User: How can a nanobody grip a helical surface that offers aromatic and aliphatic side chains mixed in with charged ones? The target is synaptonemal complex central element protein 3 from Neobatrachia frogs, possibly just one domain of it.

Target: MAEANSDKQTYEEVSGMLKDLNKDLERMLEQMEKISVKTTWMVYEMIMTRSDPALVDQMRRLEESFSQCREEIEKNWKNMLDETKKTS

Starting nanobody: QVQLVESGGGLVQAGGSLRLSCAASGFTMKILVMAWYRQAPGKEREWVAAIIVDGGSTRYADSVKGRFTISRDNAKNTVYLQMNSLKPEDTAVYYCNVIAGDSYGNIASYWGQGTQVTVSA

In silico complex, binder last:
Amino acid sequence: MAEANSDKQTYEEVSGMLKDLNKDLERMLEQMEKISVKTTWMVYEMIMTRSDPALVDQMRRLEESFSQCREEIEKNWKNMLDETKKTS
Amino acid sequence: QVQLVESGGGLVQAGGSLRLSCAASGFTMKILVMAWYRQAPGKEREWVAAIIVDGGSTRYADSVKGRFTISRDNAKNTVYLQMNSLKPEDTAVYYCNVIAGDSYGNIASYWGQGTQVTVSA
């Protein structure tokens, strides 16, 4: 027993939830970028103190994997946002 | 071939200013960090300032904070060191340093030939 107003209210509720999710994902991506910068400073500091080269390589590889993950999340999120705009 | 070309050194009176430049070319790996070091006669080389290429985050040695500014030209792979309120203690050979890496996690460090900065009393 759905009314036209009930359908509009459901749409507005879902739209609001998607806007909130988008905001949270933007914040998450910003935090991931900050972590990437902090990790890069850690790698630089390890190089300056002549830390074990194997440890430096491992930390660099970890940072690269983290950055790739961040880029994939951002790409998929932008695609989802574009599809949402097409259906509005 | 990797090249780091420093310029802008010279003689200046105390309280004066100089701007150092370091142009980086020939890199096949991604430049991650650009930095300045200095070495005074009879002393060990000391770190002065660094900038992370992605995002432009900067850090400075305590002895130069507030007087020196590191910056980068986005288009040119060139790093600058603006040195203000110079003191005789800043007299040294200033070296450009570049840290580069690839997608396999390899890291390489490159050094320029240095430029002399002399601050007279």

Expert: It has to cover the greasy groups while leaving polar ones a partner or access to water. The site includes the target's V37, T40, W41, Y44, I47 and M48, with E45, R60 and R61 nearby. Numbering runs sequentially along each chain, without an antibody scheme. Every structure and binding effect here is a computed estimate, and none is measured.

User: The binder's V33, in CDR1, rests against the target's Y44. Would swapping the starting design for the V33W variant improve our hit?

Expert: No, it is a predicted setback, with no reliable binding pose. Tryptophan's double ring may be too bulky for the space beside Y44.

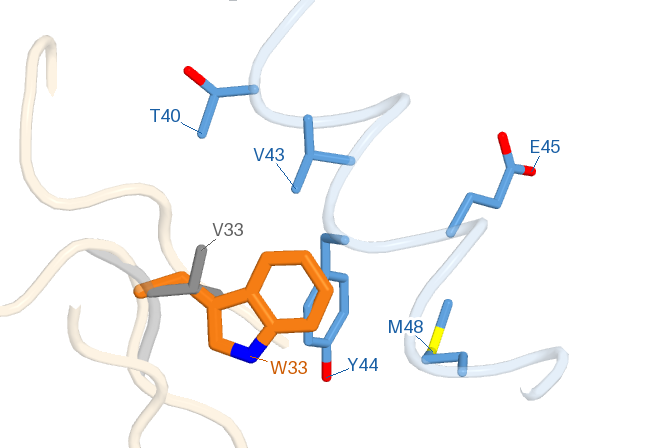
V33W laid onto the earlier pose near target T40, Y44 and M48, with the old side chain gray, the new one orange and target residues blue. Each close-up shows one of several predicted models, with close polar atoms joined by dashes; only those that persist from model to model count as bonds in the text.

User: Does L32H/I51D make the binder stick better? L32 in CDR1 lies against target R60, and I51 in CDR2 only grazes target W41.

Expert: No, predicted binding is worse, and the complex becomes uncertain. Both substitutions make a hydrophobic residue polar, which could disturb the interface or the nanobody's own packing. Their effects cannot be separated.

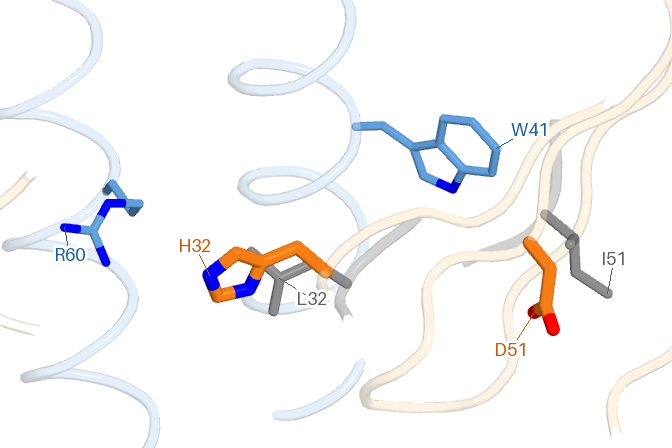
L32H/I51D with target W41 and R60.

User: A50 in CDR2 sits against target W41 and Y44, while S103 in CDR3 brushes target E64. Is A50I/S103H likely to strengthen binding?

Expert: No, it probably weakens it, and no dependable pose emerges. Isoleucine may crowd rings that alanine fits closely, though the histidine could also contribute.

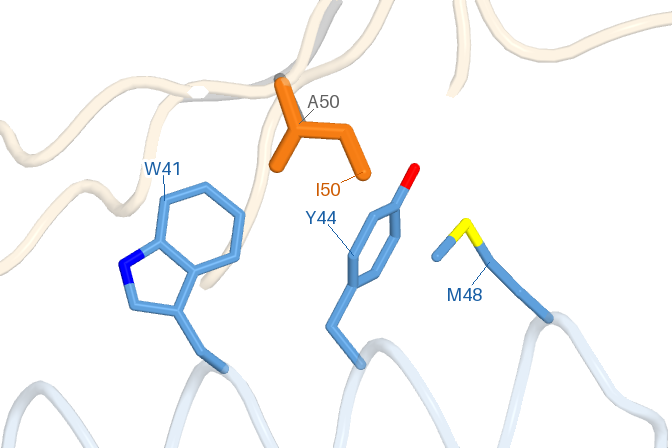
A50I laid onto the earlier pose, beside target W41, Y44 and M48.

User: I107 in CDR3 contacts target I47 and R60. Would the I107L variant be an improvement?

Expert: No, the prediction is a lateral change. Leucine keeps R60 and loses I47, suggesting some latitude in side-chain shape here. The starting design stays.

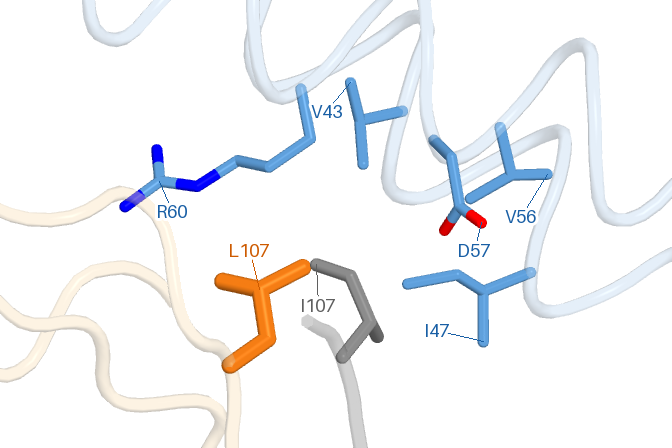
I107L among target V43, I47 and R60.

User: Back at the binder's L32, which leans on target R60, does L32F alone help it stick?

Expert: No, predicted binding stays roughly where it was. Phenylalanine also lies against R60, while binder I52 loses contact with target V37. Either hydrophobic residue seems adequate beside the arginine.

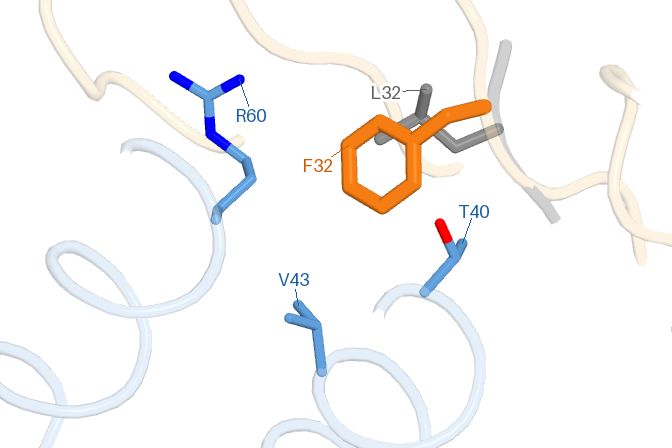
L32F with target T40, V43 and R60.

User: Is V33P/S109H likely to strengthen binding? V33 touches target Y44, and S109 in CDR3 has no consistent partner.

Expert: No, it probably weakens it, leaving no trustworthy pose. Proline removes a backbone NH and could distort the strand facing Y44, but this round does not isolate it.

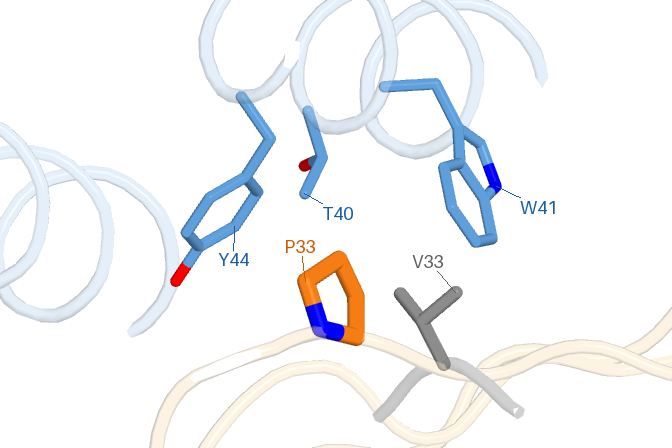
V33P near target T40, W41 and Y44.

User: I52 in CDR2 covers target V37, T40 and W41, whereas N106 in CDR3 makes no lasting contact. Would switching to I52D/N106L improve our hit?

Expert: No, it is a computed setback, and the binder finds no settled placement. Burying aspartate against a largely nonpolar patch is the plausible cost, although N106L may share the blame.

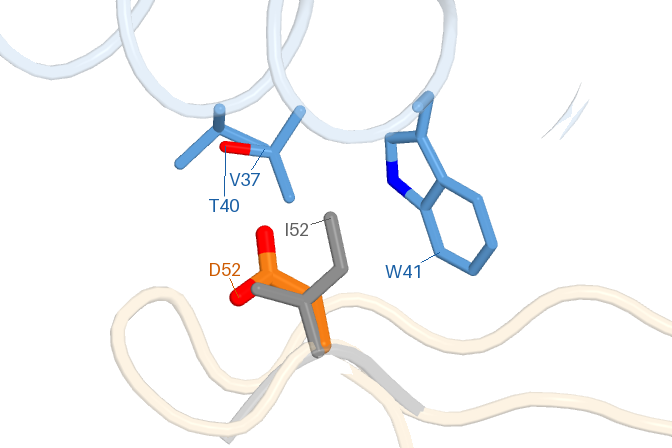
I52D laid onto the earlier pose, facing target V37, T40 and W41.

User: G55 in CDR2 has no regular contact with the target. Does G55M make the binder stick better?

Expert: Yes, it improves predicted binding. Methionine reaches target S36 and V37, and its flexible, nonpolar chain probably extends the covered surface along the helix. The gain comes even though binder framework residue W47 loses its hydrogen bond to Y44 and its packing with Y44 and M48. G55M is carried forward in the best design so far.

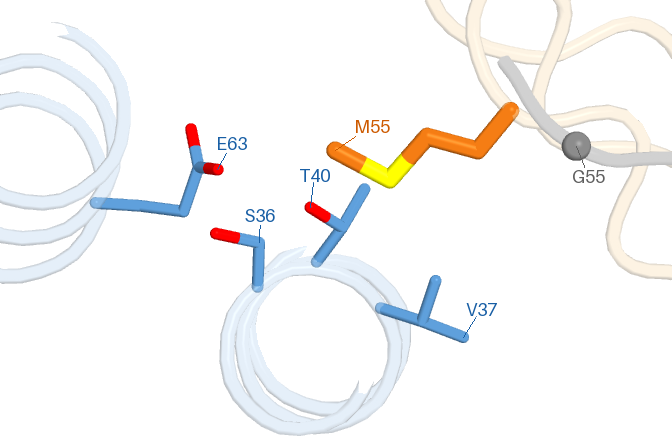
G55M beside target S36, V37 and T40.

User: Y104 in CDR3 hydrogen-bonds through its backbone to target R61. Is Y104D likely to strengthen binding?

Expert: No, it is probably neutral. Aspartate only skims R61, so placing opposite charges nearby yields no evident salt bridge. The substitution is left behind.

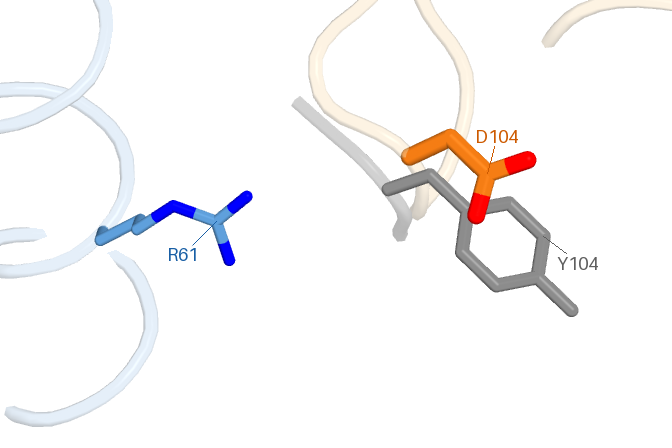
Y104D with target R61.

User: In CDR1, M29 has no steady partner and V33 still meets target Y44. Would replacing the best design so far with its M29E/V33F variant be an improvement?

Expert: Yes, a large predicted improvement, and both substitutions are kept. F33 contacts target T40 as well as Y44, while E29 has no steady partner either. Binder W47 regains its hydrogen bond to Y44. Two others disappear, from binder Y37 to Y44 and from the backbone of binder D102 to R60. The phenyl ring plausibly fills space that valine leaves open, but the gain belongs to the pair, since neither is tested alone.

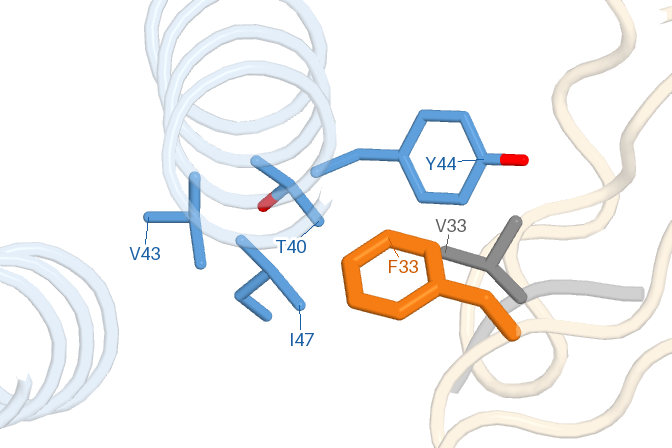
V33F among target T40, V43, Y44 and I47.

User: Does S109L help the binder stick, given that the serine makes no consistent target contact?

Expert: No, modelled binding is about the same. Leucine reaches target M48, and binder Y37 recovers its hydrogen bond to Y44. The contacts do not explain why this brings no gain, and S109 stays.

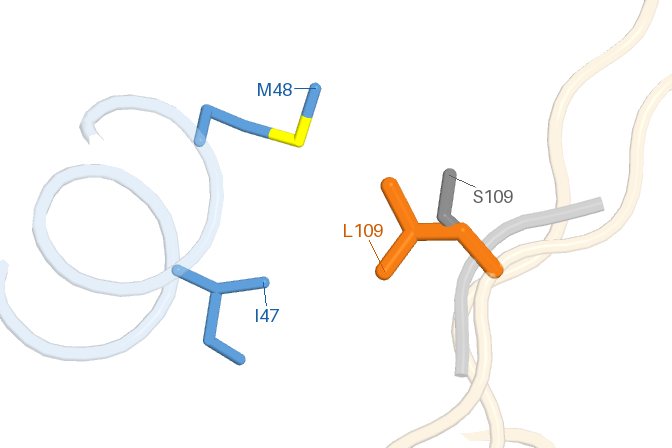
S109L near target I47 and M48.

User: The binder's F33 now lies against target T40 and Y44. Is F33L likely to strengthen binding?

Expert: No, it probably weakens it greatly, and the pose is no longer reliable. With E29 still present, this shows that the design depends on F33. Leucine may lack the flat face needed here. Since the smaller valine supports a pose in earlier designs, shape seems to matter beyond size or greasiness.

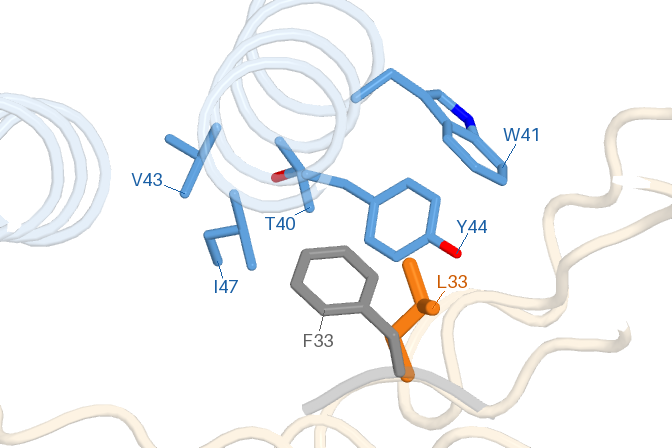
F33L with target T40, W41 and Y44.

User: Would F33Y, at that same contact with T40 and Y44, improve our hit?

Expert: No, it is a large predicted setback, again without a credible pose. Tyrosine adds only a hydroxyl, which may clash or be buried without a partner. Together with the tryptophan result, this suggests a snug space that does not accept just any aromatic ring.

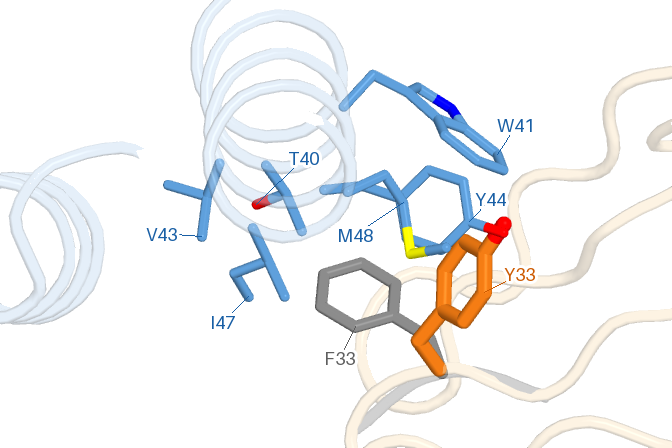
F33Y laid onto the earlier pose, among target T40, V43, Y44 and I47.

User: The binder's S103 now grazes target R61, and S109 remains without a partner. Does S103D/S109L make it stick better?

Expert: No, predicted binding hardly moves. D103 makes no steady contact, while L109 again meets M48 and the bond from Y37 to Y44 returns. This resembles S109L alone, and neither substitution is kept.

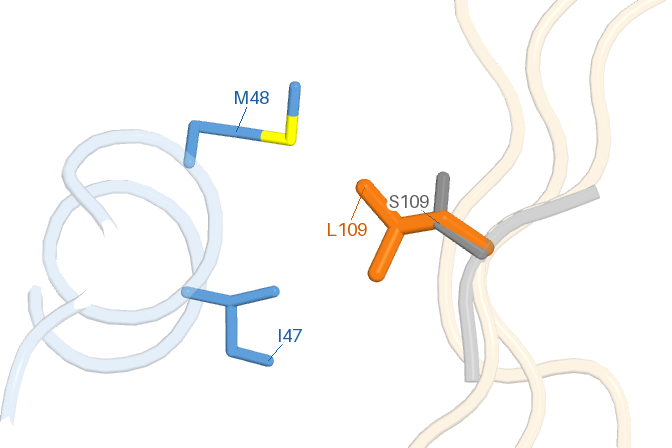
S109L from the double substitution, beside target I47 and M48.

User: T58 in CDR2 touches target W41 only lightly. Is T58M likely to strengthen binding?

Expert: No, it is probably neutral. Methionine is just as marginal against W41, perhaps because this position points mostly away. Binder Y37 replaces W47 as the hydrogen-bond partner of Y44, and binder I99 gains contact with M48, to no net benefit.

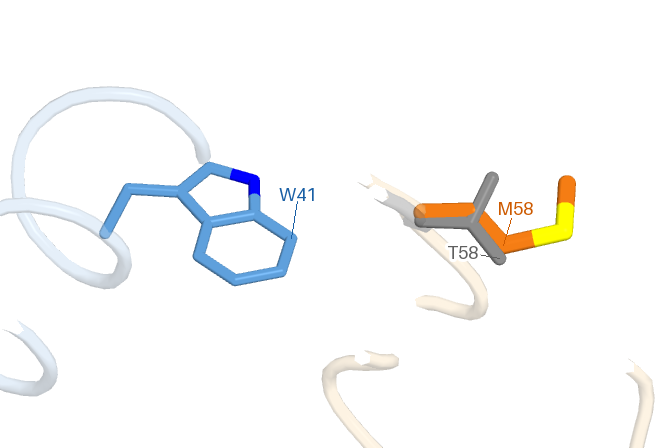
T58M with target W41.

User: Would the F33L/S103E variant beat the best design so far? F33 contacts target T40 and Y44, and S103 brushes R61.

Expert: No, it is a large computed setback, with no dependable pose. F33L alone does the same, so losing the ring is probably enough to account for it, and glutamate offers no rescue.

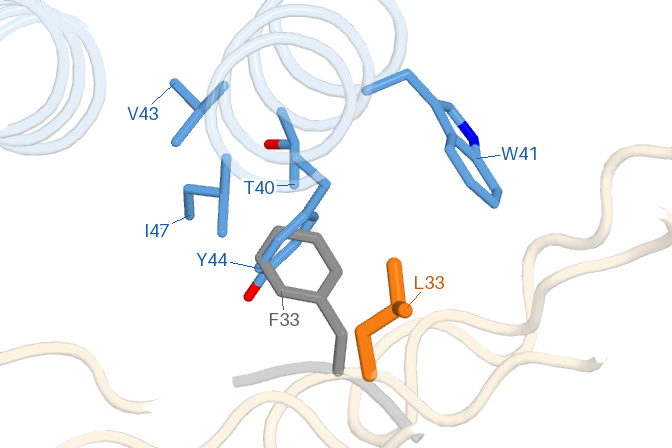
F33L from the double substitution, near target T40, W41 and Y44.

User: Does S103D by itself, replacing that light touch on target R61, help the binder stick?

Expert: No, expected binding stays roughly level. Aspartate also just grazes R61. As with Y104D, the charge probably stays in water and contributes little.

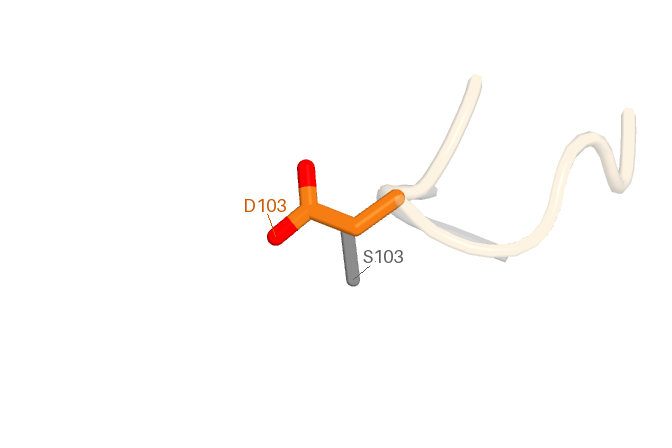
S103D, with no target residue close enough to be drawn.

User: Which design comes out best overall?

Expert: The one carrying M29E/V33F/G55M. It is predicted to bind far better than the start, with moderate confidence in the modelled interface.

Final nanobody: QVQLVESGGGLVQAGGSLRLSCAASGFTEKILFMAWYRQAPGKEREWVAAIIVDMGSTRYADSVKGRFTISRDNAKNTVYLQMNSLKPEDTAVYYCNVIAGDSYGNIASYWGQGTQVTVSA

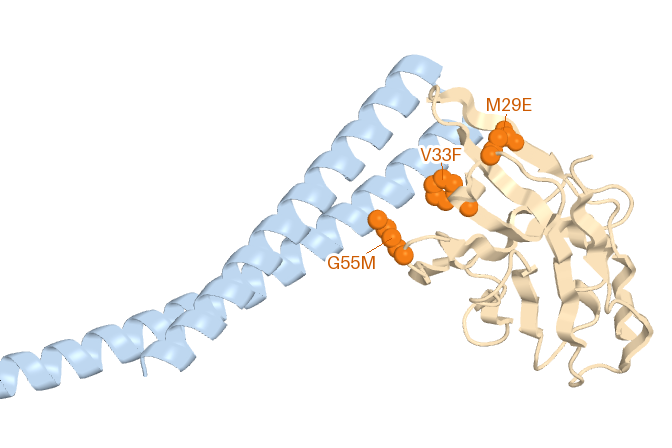
The whole final complex, with the target pale blue, the binder pale orange and side chains that differ from the start as orange spheres.

User: What does this target want from a binder?

Expert: The predictions favor closely fitted, mostly nonpolar cover over the target's helical stretch from S36 to I47. Binder position 33 is the most demanding of those explored, with phenylalanine preferred against T40 and Y44. Methionine at 55 extends the cover across S36, V37 and T40. Small A50 against W41 and Y44 and hydrophobic I52 against T40 and W41 look worth keeping, although each is only changed alongside another residue.

Binder I99 covers Y44 and I47, and I107 meets I47 and R60, with leucine tolerated at 107. The modelled polar contacts are hydrogen bonds from binder W47 to Y44 and S57 to W41, plus a salt bridge from binder R59 to E45. None of those three binder residues is varied, so their worth is untested.

The predictions argue against tryptophan, tyrosine or leucine at 33 and, less directly, against proline there, bulk at 50 and charge at 51 or 52. They show no benefit from acidic residues at 103 or 104 near R61, or from longer hydrophobic side chains at 58 or 109.